The target is a bacterial N-acetyltransferase, or possibly one domain of it. The site takes in its N-terminal stretch, nearby strand residues and a neighbouring helical surface, and the binder is a nanobody (VHH).

Target sequence: MSEHVLKHNQKENKYEFHIDGHIAYITYDNQDGVLHLTHTIVPDALAGKGLAKKLTIAVMNEIELQGLKVQPQCSYIVAFMEKNPEYQHLQG

Starting nanobody: QLQLVESGGGLVQAGGSLRLSCTASGSAWSMGWFRQGPGKEREFVAVIYLELGVLYYVDSVKGRFTISRDNAKNTLYLQMNSLKSEDTAVYYCAATGTRNRGYRYWGKGTRVTVSS

Residues are numbered sequentially along each chain, not by an antibody scheme. All structures and binding changes here are computed, and none has been checked by measurement.

At the start, binder Gly53 and Leu55 pair backbone to backbone with the target's His4 to Leu6 segment. Binder Leu52 and Val54 lie against the helix carrying target Lys54 and Ala58, while binder Tyr49, Asn100 and Tyr103 meet it further along, between Asn61 and Leu65. Each round makes one substitution in the working design, meaning the best so far.

Round 1 is G53Y, and as a result predicted affinity decreases. The tyrosine keeps the backbone hydrogen bond to target His4 and adds packing against Met1 and Glu3. Contacts with a chain end may be worth little, or this binder turn may prefer glycine's backbone freedom.

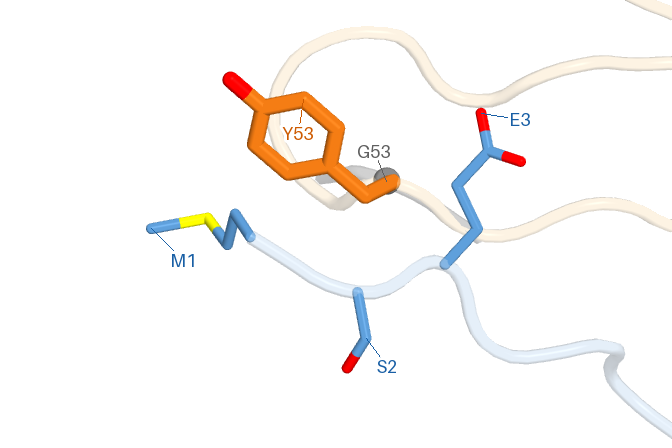
G53Y beside target Met1, Ser2 and Glu3, with the old side chain in gray, the new one in orange and target residues in blue. The close-ups each come from a single predicted structure, whose polar contacts are dashed; the description keeps to bonds found in a majority of the models.

Round 2 is V54M, and its predicted consequence for complex formation is a large loss. Valine nestles among target Leu6, Phe17, Lys54 and Ala58, whereas the methionine variant cannot be placed reliably. The longer side chain probably overfills a hollow suited to a short, branched one.

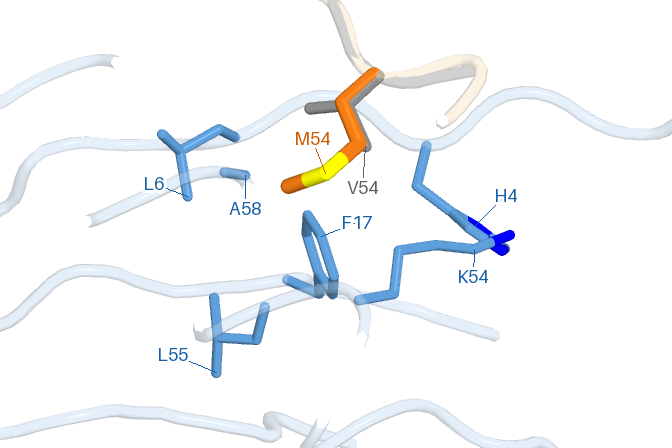
V54M laid onto the earlier pose, with target His4, Leu6, Phe17, Lys54, Leu55 and Ala58.

In round 3, the N100A variant shows improved predicted binding. Asparagine rests against target Asn61 and hydrogen-bonds to it. Alanine reaches Asn61 through its backbone and packs against target Glu86 and Tyr87. Nearby, binder Arg99 gains a salt bridge to Glu86 and contact with Tyr87, although binder Val54 loses some packing. The smaller residue seems to let this loop settle closer, and N100A is carried forward.

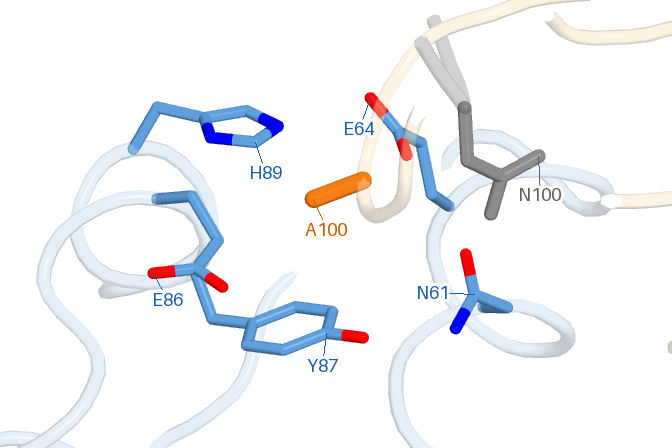
N100A among target Asn61, Glu64, Glu86, Tyr87 and His89.

In round 4, the computed binding verdict on Y49P is much worse. Tyrosine lies against target Asn61, and with proline no dependable complex emerges. Proline removes both the ring and a backbone NH, so it may disturb the nanobody's own strand as well as the interface.

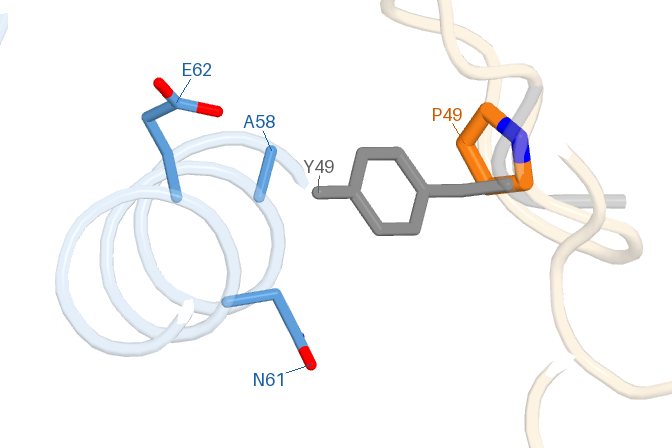
Y49P laid onto the earlier pose, near target Ala58, Asn61 and Glu62.

Applied to the working design in round 5, A100G is predicted to strongly disfavor binding. Alanine's packing with target Glu86 and Tyr87 and its backbone bond to Asn61 give way to a backbone bond to His89. In this version of the loop, the methyl group may supply needed packing or restraint.

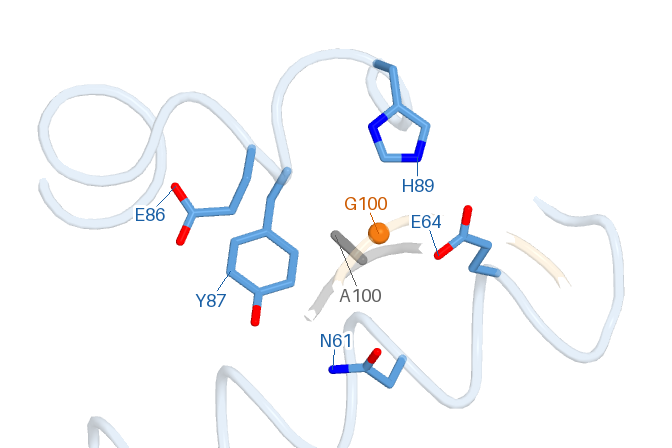
A100G with target Asn61, Glu64, Glu86, Tyr87 and His89.

Round 6 evaluates L55I, and this binder is expected to bind about as strongly as the working design. Side-chain contact moves from target Val5 to Glu3, which also gains a salt bridge from binder Arg69. The backbone bonds to target His4 and Leu6 persist and probably matter more. Leucine stays.

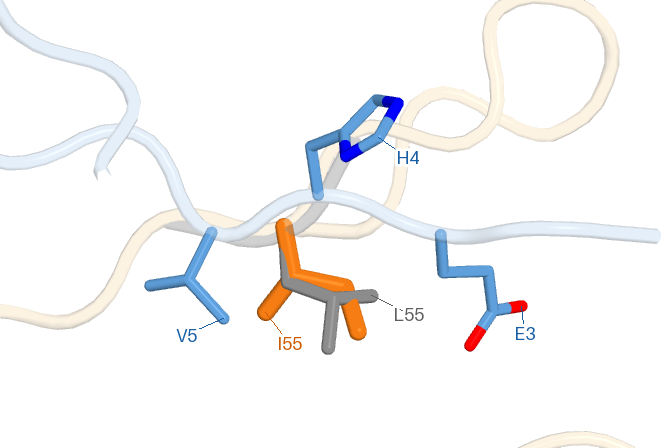
L55I alongside target Glu3, His4 and Val5.

Round 7 brings L52F, and modelled affinity drops sharply. Leucine fits against target Lys54, Ile57 and Ala58, but the phenylalanine variant finds no convincing binding position. A rigid, flat ring may be too bulky for this patch of helix.

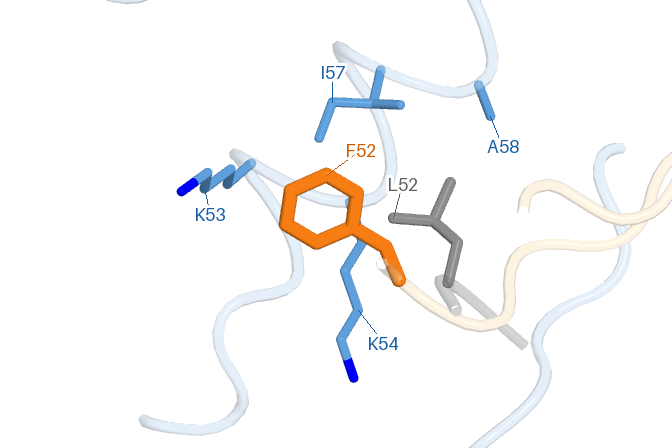
L52F near target Lys53, Lys54, Ile57 and Ala58.

In round 8, the computed effect of R99Y on complex formation is a large loss. Arginine forms a salt bridge with target Glu86, hydrogen-bonds to Asn84 and leans on Ile57 and Tyr87. With tyrosine, the arrangement of the complex becomes uncertain, plausibly because it lacks arginine's charge and flexible reach.

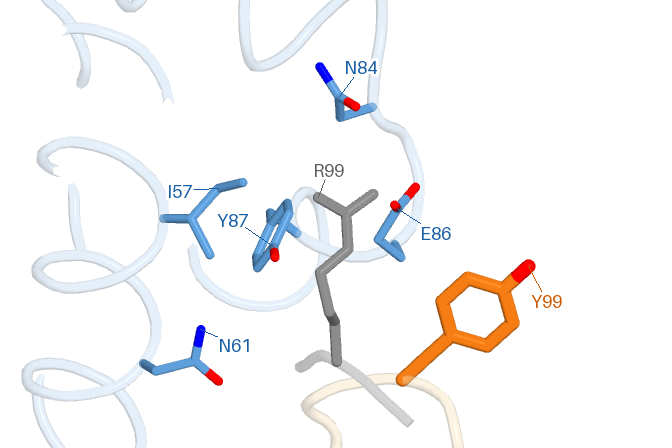
R99Y with target Ile57, Asn61, Asn84, Glu86 and Tyr87.

In round 9, the Y103P variant shows stronger predicted binding. Both residues touch target Leu65, so the contact changes lie elsewhere. Binder Ala100 gains a backbone bond to target His89, binder Arg69 pairs with target Glu3, and binder Val54 regains target Lys54, while binder Arg101 loses a backbone bond to target Glu64. Proline may hold the loop in a useful shape. Y103P joins the working design.

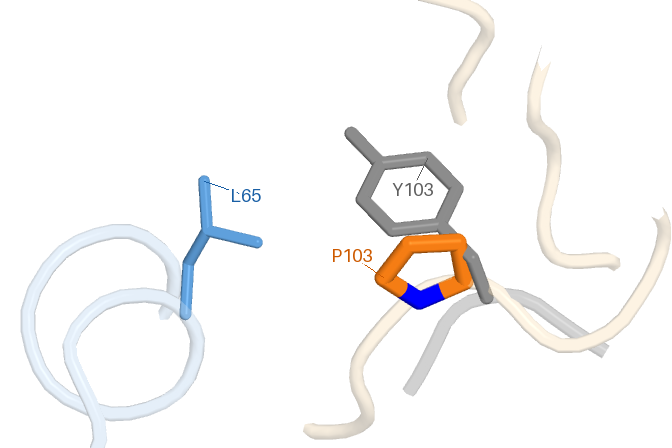
Y103P next to target Leu65.

For G102K in round 10, the predicted verdict is far weaker binding. Lysine keeps glycine's backbone bond to target Glu64 and adds packing there. However, binder Arg99 loses its bond to target Asn84, and binder Ala100 loses contact with target Glu86. A side chain here may push the loop out of position.

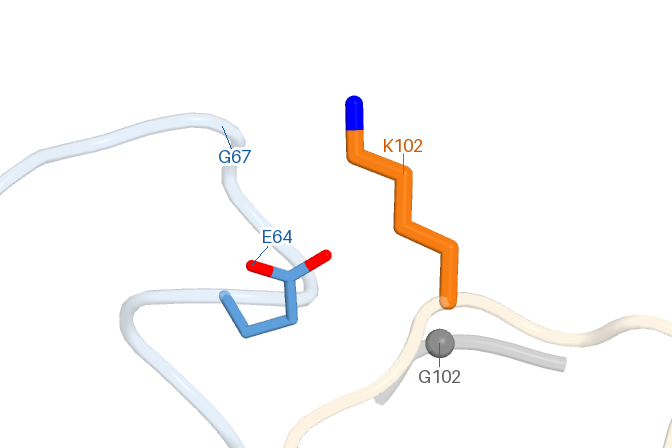
G102K beside target Glu64 and Gly67.

Applied to the updated working design in round 11, V54M again heavily disfavors predicted binding. Valine sits against target Phe17, Lys54 and Ala58, and methionine once more leaves no trustworthy placement. The changes at binder positions 100 and 103 apparently make no extra room here.

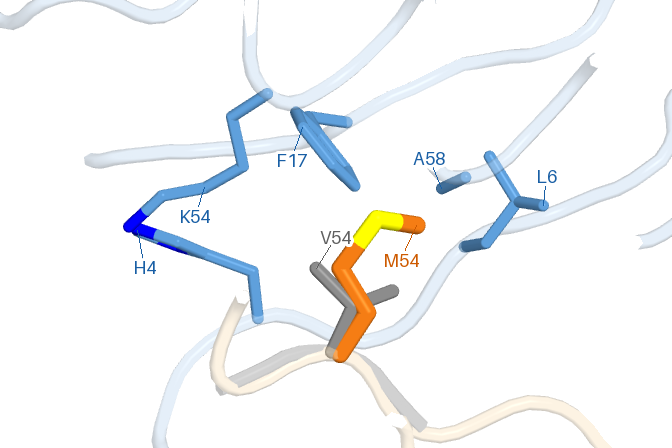
V54M overlaid on the earlier pose, with target His4, Leu6, Phe17, Lys54 and Ala58.

Round 12 tests R99T, and this binder is expected to bind far more weakly than the working design. Arginine engages target Asn84, Glu86 and Tyr87, while threonine makes no consistent contact. Binder Tyr49 and Ala100 also lose bonds to target Glu62 and Asn61, respectively. Together with R99Y, this suggests a need for length and positive charge.

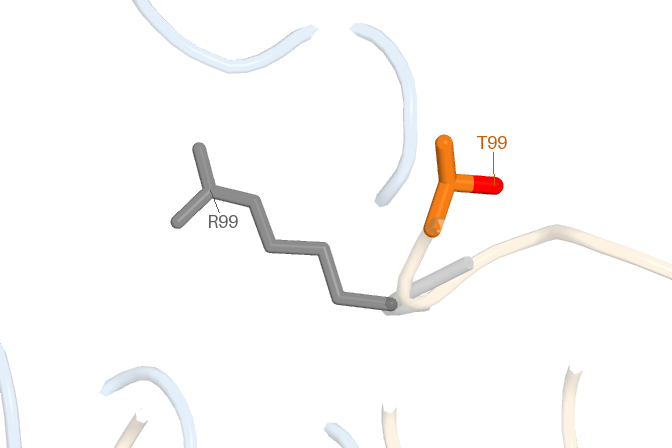
R99T, with the old binder laid onto the new pose and no target residue close enough to draw.

Round 13 is Y49W, and as a result predicted affinity increases. Tyrosine contacts target Asn61 and Glu62 and hydrogen-bonds to the latter. Tryptophan gives up that bond but extends the packing to target Leu6 and Ala58, and binder Tyr56 now bonds to Glu62. The broader ring likely fills the space better, outweighing lost contacts of binder Trp29 with target Ile57 and binder Phe34 with target Leu65. Y49W is kept.

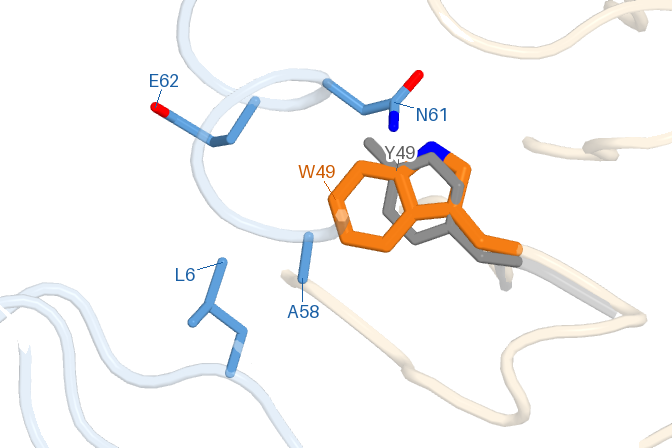
Y49W among target Leu6, Ala58, Asn61 and Glu62.

In round 14, R101E makes essentially no difference to predicted complex formation. Either side chain only grazes target Asn61 and Glu64, which probably explains why reversing the charge is tolerated. Arginine stays.

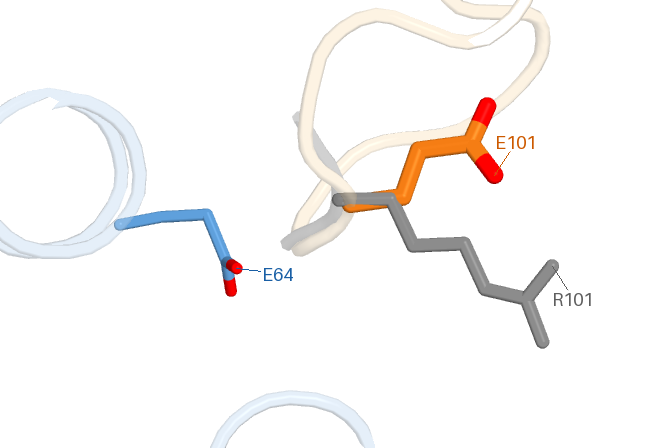
R101E near target Glu64.

In round 15, the A100G variant shows roughly unchanged predicted binding. Glycine keeps the backbone bond to target His89 but loses Asn61, Glu86 and Tyr87, while binder Trp29 regains target Ile57. The same losses accompany a large drop in round 5, so the local contacts do not explain the difference. Binder Pro103 and Trp49 may now compensate, but neither can be singled out. Alanine stays.

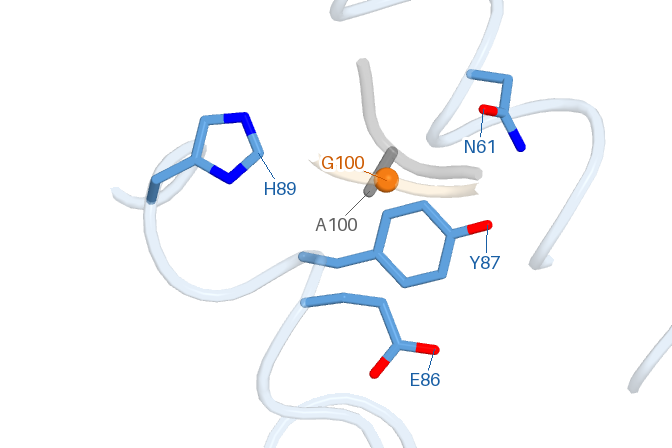
A100G with target Asn61, Glu86, Tyr87 and His89.

In round 16, the computed binding verdict on L55F is about steady. Phenylalanine preserves the backbone bonds to target His4 and Leu6 and the contact with Val5, and also reaches Glu3. As with isoleucine, the backbone seems to do the work, and leucine is retained.

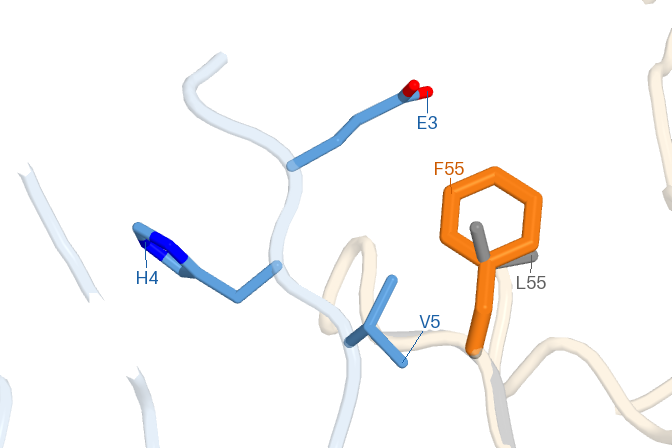
L55F alongside target Glu3, His4 and Val5.

The best design overall carries Y49W, N100A and Y103P, and is predicted to bind far better than the start, with a confidently modelled interface.

Its sequence: QLQLVESGGGLVQAGGSLRLSCTASGSAWSMGWFRQGPGKEREFVAVIWLELGVLYYVDSVKGRFTISRDNAKNTLYLQMNSLKSEDTAVYYCAATGTRARGPRYWGKGTRVTVSS

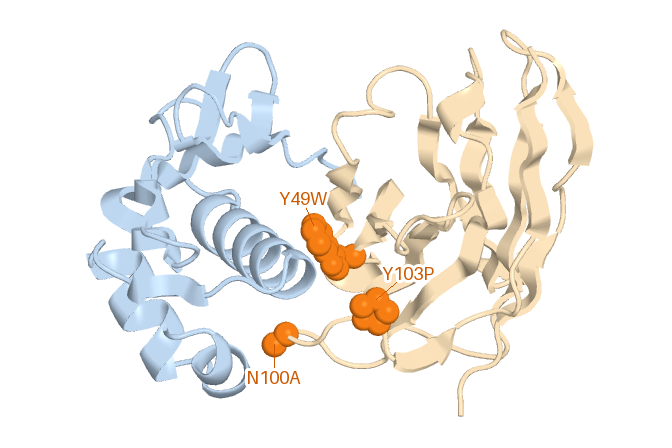
The whole final complex, with the target pale blue, the binder pale orange and the side chains that differ from the start as orange spheres.

For this target, the predictions favor backbone pairing with its His4 to Leu6 segment through binder positions 53 and 55. Glycine is preferred to tyrosine at 53, while leucine, isoleucine and phenylalanine all serve at 55. Around target Ala58, they favor closely fitted hydrophobic residues on the binder: a broad tryptophan at 49, leucine at 52 and compact valine at 54, with Tyr56 bonding to target Glu62.

In the binder's other main contact loop, they favor Arg99 reaching target Asn84 and Glu86, a small residue at 100 (alanine more dependably than glycine), glycine at 102 and proline at 103. Position 101 accepts either charge. The changes they argue against are extra bulk at 52, 53, 54 or 102, proline at 49, and a neutral replacement for Arg99.